Interviewer: How does a binder grip helices whose greasy patches lie among charged side chains?

Designer: It has to cover the nonpolar surface while leaving the charges with partners or access to water. That is the problem on this HepT-like domain-containing protein from Desulfobacteraceae, and the binder is a nanobody. Every structure and binding outcome here is computed rather than measured.

Interviewer: The target sequence is: MSGKDSFLEDERKNIEKAVIMIEGLTEKTDLSKYEVIALGTLLQNIYTGIEGIIRYQLQNMGVRLQKDENWHKNLLMKSREHGIISDAQFEGLLELLLFRHMHMHGYGFMLDETRLRELAAPVPDLCKGFLKNQNK

The starting nanobody is: EVQLVESGGGLVQAGGSLGLSCSASGLTVSDYSMGWYRQAPGKQREFVARIGLFDGTYYADTVKGRFTISRDNAKNTVYLQMNSLKPEDTAVYYCSSRDSRGRDYWGQGTLVTVSS

Backbone model:
Amino acid sequence: MSGKDSFLEDERKNIEKAVIMIEGLTEKTDLSKYEVIALGTLLQNIYTGIEGIIRYQLQNMGVRLQKDENWHKNLLMKSREHGIISDAQFEGLLELLLFRHMHMHGYGFMLDETRLRELAAPVPDLCKGFLKNQNK
Amino acid sequence: EVQLVESGGGLVQAGGSLGLSCSASGLTVSDYSMGWYRQAPGKQREFVARIGLFDGTYYADTVKGRFTISRDNAKNTVYLQMNSLKPEDTAVYYCSSRDSRGRDYWGQGTLVTVSS
Repeated sequence: MSGKDSFLEDERKNIEKAVIMIEGLTEKTDLSKYEVIALGTLLQNIYTGIEGIIRYQLQNMGVRLQKDENWHKNLLMKSREHGIISDAQFEGLLELLLFRHMHMHGYGFMLDETRLRELAAPVPDLCKGFLKNQNK
Repeated sequence: EVQLVESGGGLVQAGGSLGLSCSASGLTVSDYSMGWYRQAPGKQREFVARIGLFDGTYYADTVKGRFTISRDNAKNTVYLQMNSLKPEDTAVYYCSSRDSRGRDYWGQGTLVTVSS
């Protein structure tokens, strides 16, 4: 490989920055309304970034990705089947996917700080484990 | 099993500096979010500083600009450099490790006394 794969390197850095910001927010005792919204956005960014890396890797392995109404979940299932993510990572990513779906569709969910903190708690470990496994 | 052992506490004059160390055994400090908390007599334990899994650092407002957290993975040790110390910084300082569920595990603590 004559150069580095800049997509993967950029996504890794972006995920790391997002985790750093999440950790900074979750360390605070109280979050403002704006910080609660930011925490939700960062969690969505984590999922999207990891999904992009997974998609890139499955494509590089020659895995065909069929697009249907369960596209995102099928992507996660295939990544687990091909050893890109562990069972624990799959479960964590599925929780983030469900959060992203609810958040993106605007079904009147009010962002709840307590539930966001619960969702966020395993994210640093999830990301650390995922990014460690992306080593060439 | 897991042990977190703080050292470096003592008596220091206001305006002075002091470095704390936390030696870990039974865990690898690079695998955990590591932190420092403190407890003054009659008060609740309060957050001081944390270094996360990607080396982001976080500080309580009361110590920002004066305290610096760091870690040395080769020595399996976490540090807290405390500068411009105030009598209000007097407390027992505890090293902590945070697991993936957000639970904190604690050391025994080291006493820091800042005299006026």

How do we compare designs?

Designer: Each trial makes substitutions in the best nanobody so far, called the reference, and is judged against it. Numbering runs sequentially along each chain, without an antibody scheme.

Interviewer: We begin with L53F and Y58K in CDR2. L53 packs against target P124, D125 and K128, and its backbone hydrogen-bonds to target E23 and K128. Y58 lies on target I20, E23 and G24, hydrogen-bonding to E23 and the I20 backbone. What happens to binding?

Designer: It likely drops sharply, and no reliable pose emerges. Lysine may cover that patch poorly compared with a ring, but either substitution could be responsible.

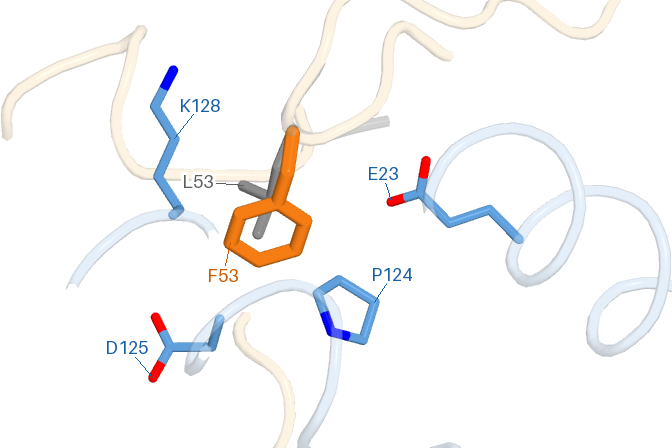
L53F near target E23, P124, D125 and K128, with the old side chain gray, the new one orange and target residues blue. Dashes in these pictures mark polar contacts in a single prediction; the text follows the consensus of the predictions, so the two can differ.

Interviewer: R50 in CDR2 and R98 in CDR3 both form salt bridges with target E27. Is R50I with R98Q an upgrade or a downgrade?

Designer: A large predicted downgrade, with no convincing placement. Removing both positive charges together may leave that glutamate without a counter-charge.

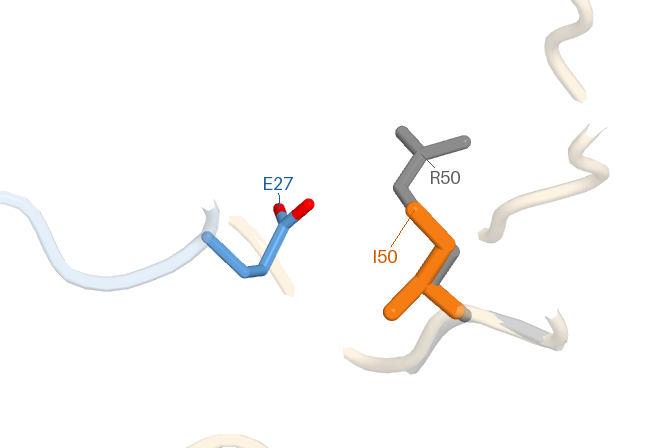
R50I overlaid on the reference pose, beside target E27.

Interviewer: G52 in CDR2 only grazes target E23, while L53 rests on target P124, D125 and K128. Can G52Q with L53G out-bind the reference?

Designer: No, it is predicted to fall far short, and its position is uncertain. Glutamine may crowd the loop, while glycine gives up the leucine's packing.

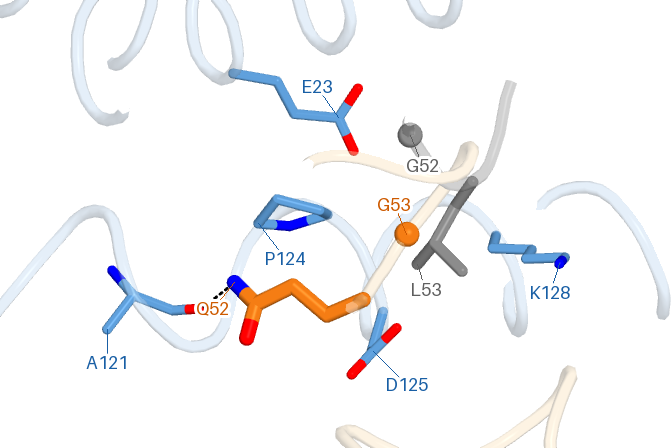
G52Q and L53G near target E23, P124, D125 and K128.

Interviewer: Next, G52H and F54Y. Beside the lightly touching G52, CDR2's F54 nestles among target E16, V19, I20, C127, K128 and L131. Should this keep, gain or lose binding?

Designer: It is likely to lose a great deal, and the complex is unresolved. Histidine may not fit, or the tyrosine hydroxyl may be unwelcome in a largely nonpolar patch.

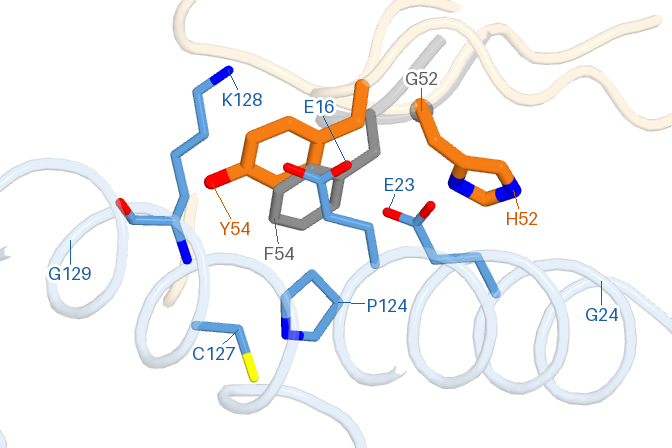
G52H and F54Y overlaid on the reference pose, near target E16, E23, C127 and K128.

Interviewer: Y58 covers target I20, E23 and G24, and S100 in CDR3 touches target D125, with a backbone hydrogen bond. What if we go with Y58R and S100R?

Designer: Predicted binding gets weaker, without a trustworthy pose. Acidic target residues are nearby, but complementary charge may not make up for a lost ring or added bulk.

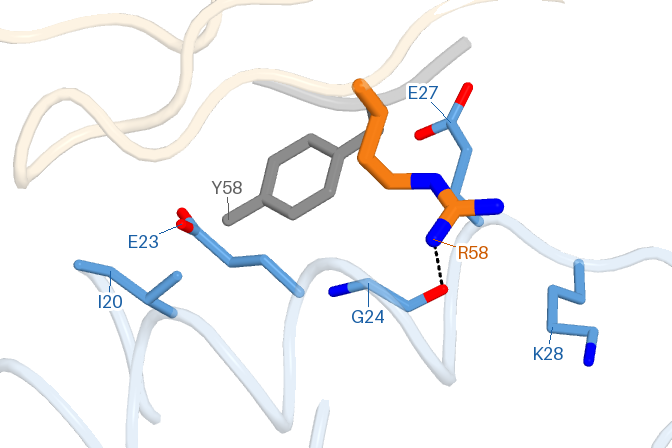
Y58R near target I20, E23, G24 and E27.

Interviewer: Take F54W and S100H, changing the ring against target V19, I20 and L131 and the serine on target D125. What happens to binding?

Designer: It likely falls steeply, with no settled arrangement. Both replacements are larger, so crowding at either site is plausible.

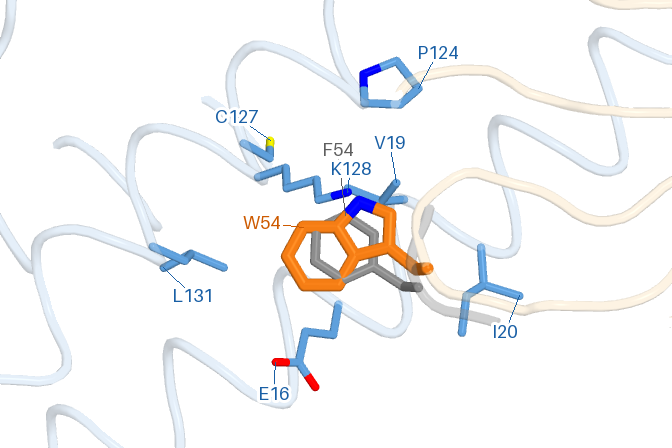
F54W among target V19, I20, C127 and L131.

Interviewer: F54T and Y58F alter the rings that share target I20, one reaching target L131 and the other hydrogen-bonding to target E23. Upgrade or downgrade?

Designer: A major downgrade in the prediction, with no dependable pose. Threonine probably covers too little of the nonpolar patch, though this pair doesn't isolate it.

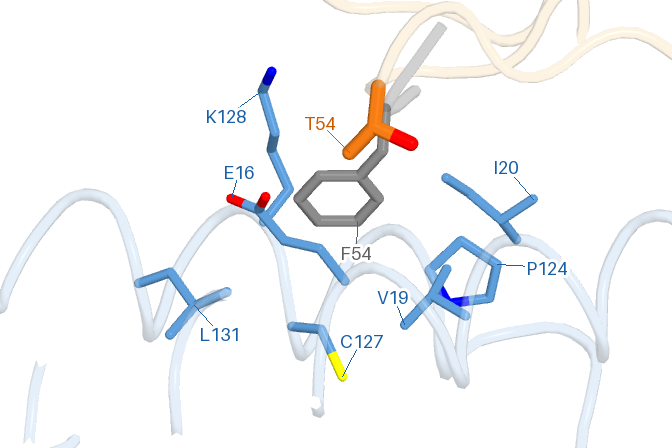
F54T overlaid on the reference pose, among target V19, I20, C127 and L131.

Interviewer: D104 in CDR3 has no steady contact with the target. Can D104F out-bind the reference?

Designer: No, it is expected to fall well short, and it finds no clear placement. The contacts don't explain this. An effect on the loop's own shape is possible.

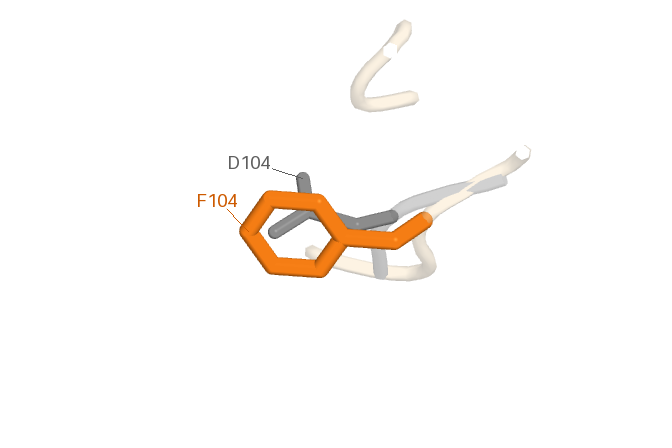
D104F, with no target residue close enough to draw.

Interviewer: Now Y32H and Y58F. Y32 in CDR1 makes no lasting target contact, while Y58 packs on target I20, E23 and G24 and hydrogen-bonds to I20 and E23. Keep, gain or lose?

Designer: It is likely to gain binding, and both substitutions enter the reference. H32 still makes no steady contact. F58 keeps the packing without the hydrogen bonds, suggesting that the ring matters more than its hydroxyl, though the gain could come from either change. This also points toward F54T as the trouble in the earlier pair.

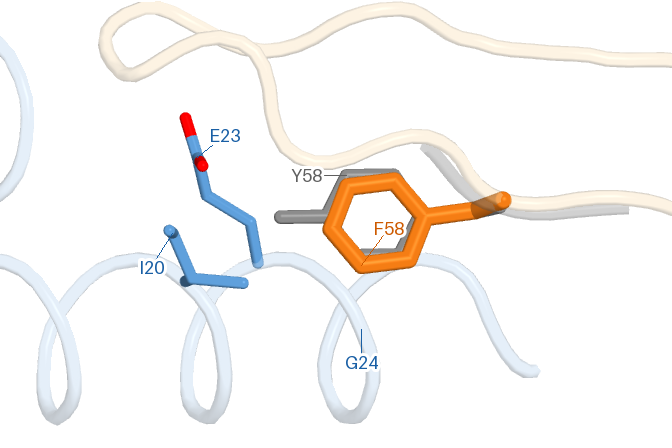
Y58F against target I20, E23 and G24.

Interviewer: In CDR1, the backbone of S30 hydrogen-bonds to target K128, and D31 brushes target D125 and K132. What if we go with S30K and D31E?

Designer: Modelled binding gets much weaker, and the pose is unreliable. A lysine near the target's lysines may be repelled, or the longer side chains may unsettle the loop.

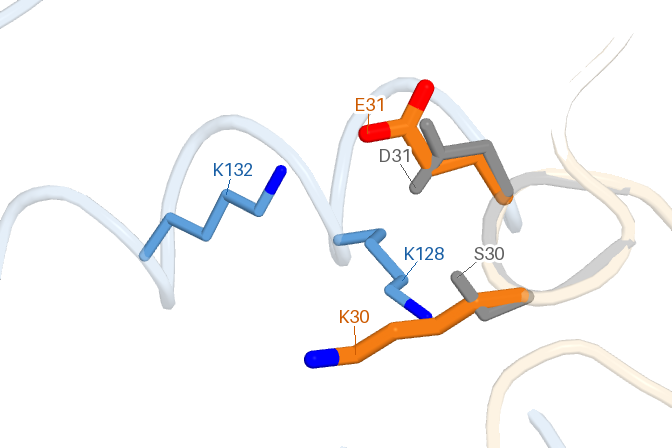
S30K and D31E overlaid on the reference pose, near target K128 and K132.

Interviewer: In CDR3, S100 now just packs against target D125, and R101 skims target A121. What happens with S100D and R101Q?

Designer: Binding likely goes down a long way, with no firm placement. Putting an acid beside the target's aspartate while removing a neighboring positive charge could create repulsion.

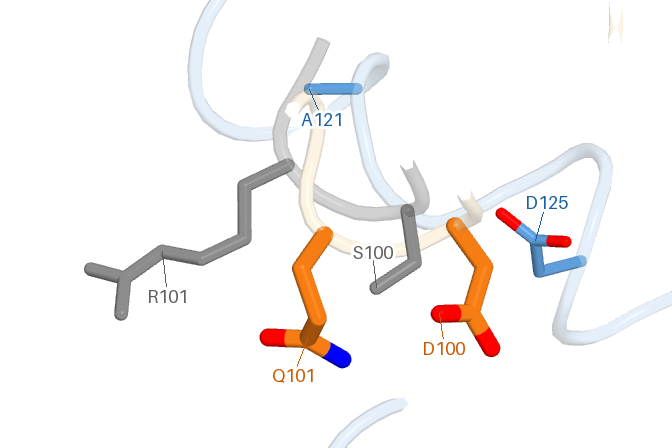
S100D and R101Q overlaid on the reference pose, near target A121 and D125.

Interviewer: What about G52S alone, at the glycine that grazes target E23? Upgrade or downgrade?

Designer: A predicted downgrade. S52 hydrogen-bonds to target E23 and the S100 backbone regains its bond to target D125, but the L53 backbone loses its bond to E23. Even a small side chain may shift this turn, which would fit the results with glutamine and histidine. Extra hydrogen bonds need not be a net gain.

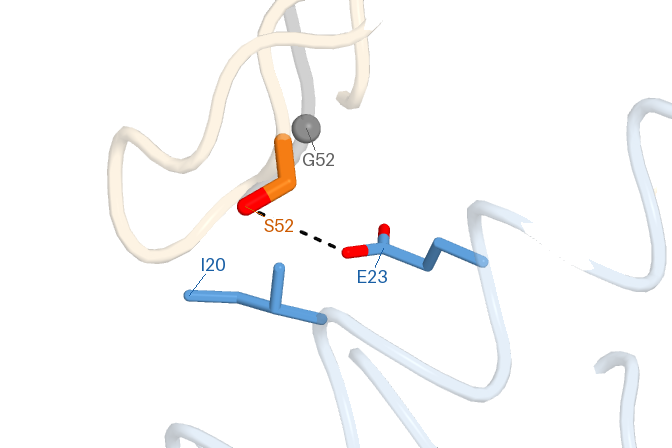
G52S near target I20 and E23.

Interviewer: G56 in CDR2 has only slight contact with target I20, and F58 covers target I20, E23 and G24. Can G56L with F58L out-bind the reference?

Designer: No, the prediction puts it far behind. The nanobody adopts a different pose, with L56 on target M102 and L58 on target K73 and L98. Added bulk at 56 or the missing ring may spoil the original fit.

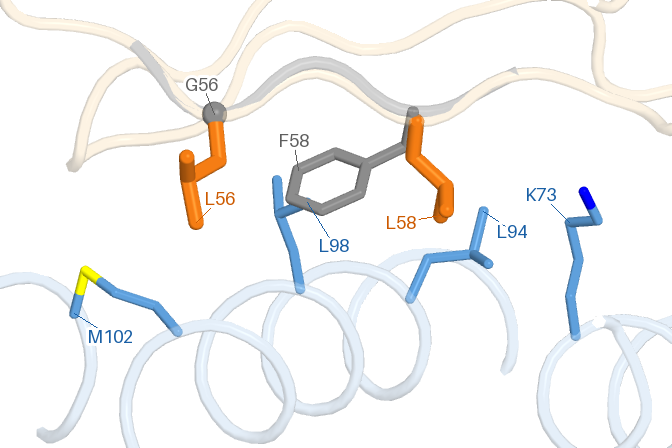
G56L and F58L near target K73, L94, L98 and M102, with the old binder overlaid.

Interviewer: Consider G56I and R98K, at the glycine skirting target I20 and an arginine salt-bridged to target E27. Keep, gain or lose?

Designer: It is likely to lose heavily, and no credible pose appears. Branched isoleucine may distort the turn, or lysine may reach the glutamate less well. This trial cannot separate them.

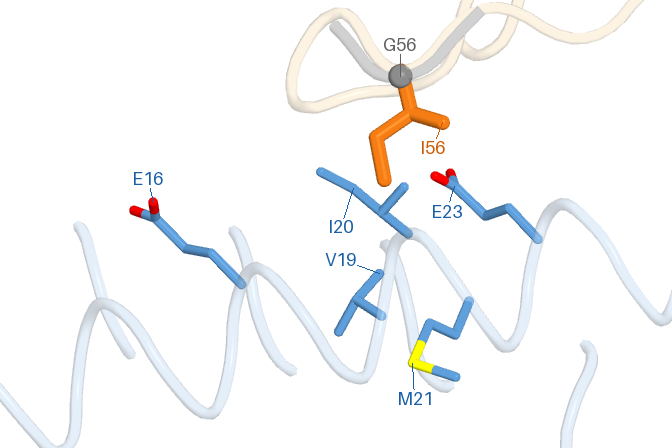
G56I overlaid on the reference pose, near target E16, V19, I20 and E23.

Interviewer: D31 lightly touches target D125 and K132, while F58 sits on target I20, E23 and G24. What if we go with D31L and F58R?

Designer: Computed binding gets far weaker, and the placement is unclear. Every variant without a ring at 58 has fared worse, suggesting a need for a flat face, although each carries a second substitution.

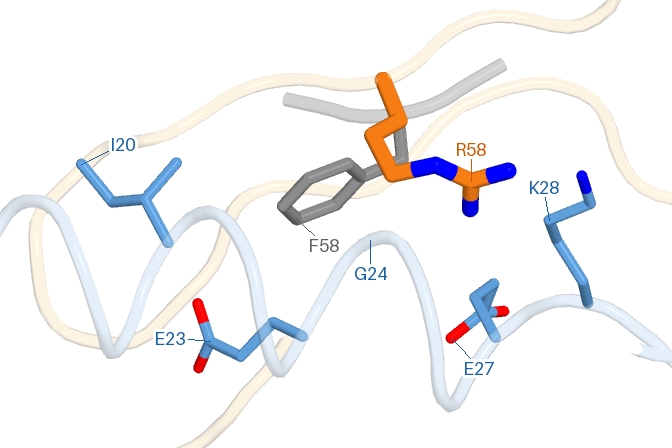
F58R near target I20, E23, G24 and E27.

Interviewer: L53 packs on target P124, D125 and K128, with backbone bonds to target E23 and K128. What happens with L53Y alone?

Designer: Binding likely goes up, and Y53 joins the reference. It keeps those contacts and adds a hydrogen bond to target D125, while binder D31 gains a salt bridge with target K132. Tyrosine seems to suit this mixed surface, offering a ring for packing and a hydroxyl for the acid. Phenylalanine lacks that hydroxyl, but its trial also included Y58K.

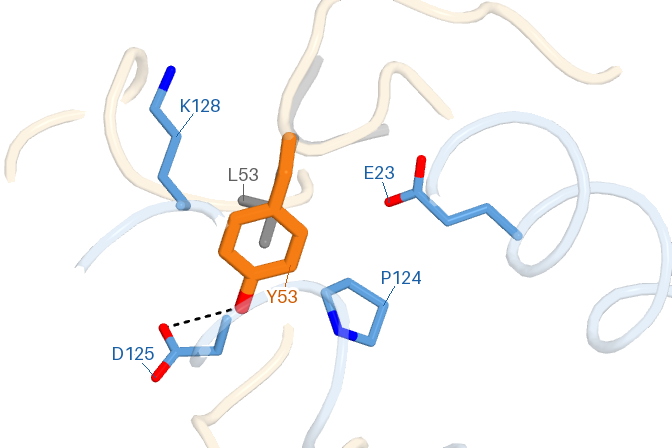
L53Y against target E23, P124, D125 and K128.

Interviewer: With D31 now paired to target K132, and G102 in CDR3 just reaching target A121, are D31S and G102L an upgrade or a downgrade?

Designer: A steep predicted downgrade, with no well-defined complex. Serine cannot keep the salt bridge, and leucine may crowd CDR3, so either could contribute.

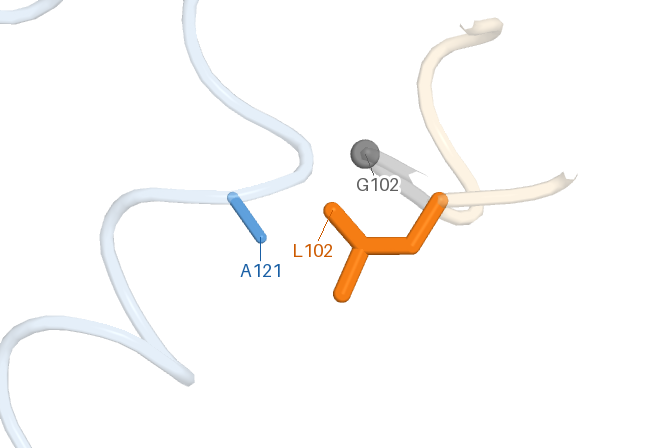
G102L overlaid on the reference pose, near target A121.

Interviewer: D55 in CDR2 has no stable target contact, and R98 forms a salt bridge with target E27. Can D55G with R98K out-bind the reference?

Designer: Yes, it is predicted to, and both are carried forward. Neither new residue touches the target steadily, and binder S100 loses its packing on target D125, so the contacts don't explain the gain. Glycine might relax the CDR2 turn. The bridge from 98 appears dispensable here, which shifts suspicion toward G56I and R50I in the earlier pairs.

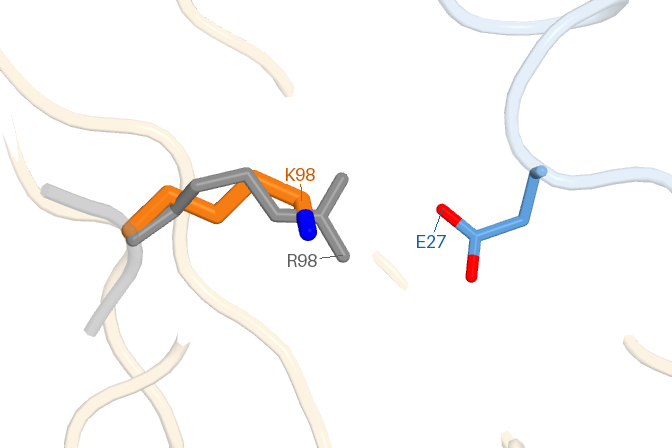
R98K and target E27.

Interviewer: Which design is best overall?

Designer: That one, carrying Y32H, L53Y, D55G, Y58F and R98K. Its predicted binding is far better than the start's, with moderate confidence in the interface.

Its sequence is: EVQLVESGGGLVQAGGSLGLSCSASGLTVSDHSMGWYRQAPGKQREFVARIGYFGGTFYADTVKGRFTISRDNAKNTVYLQMNSLKPEDTAVYYCSSKDSRGRDYWGQGTLVTVSS

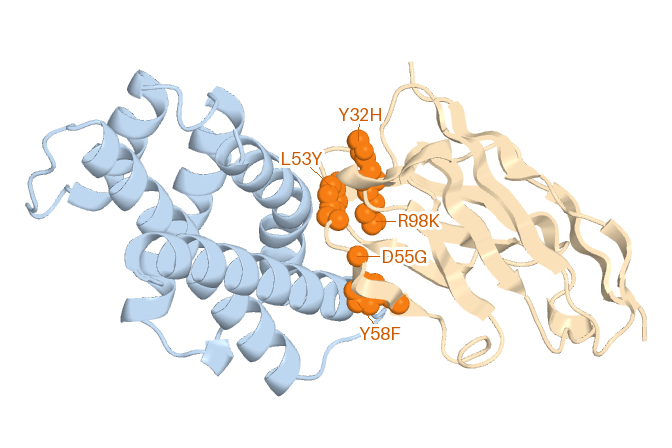
The final complex, with the target pale blue, the binder pale orange and side chains that differ from the start as orange spheres.

Interviewer: So what does this target want from a binder?

Designer: The predictions favor an aromatic CDR2. That means tyrosine at 53 against target P124, D125 and K128, phenylalanine at 54 on the patch around target V19, I20, C127 and L131, and a ring at 58 over target I20, E23 and G24, with no hydroxyl needed.

Around that core, they favor satisfying the target's charges. Binder R50 pairs with target E27, supported by framework Y37 and F47. Binder D31 pairs with target K132, and the S30 backbone bonds to target K128.

They disfavor serine in place of glycine at binder 52, and phenylalanine at 104 despite its lack of contact in the starting design. With less certainty, because the evidence comes from paired substitutions, they argue against bulk at 52, 56 or 102, an acid or a large residue at 100, replacing F54, losing the ring at 58, and stripping away both positive charges near target E27.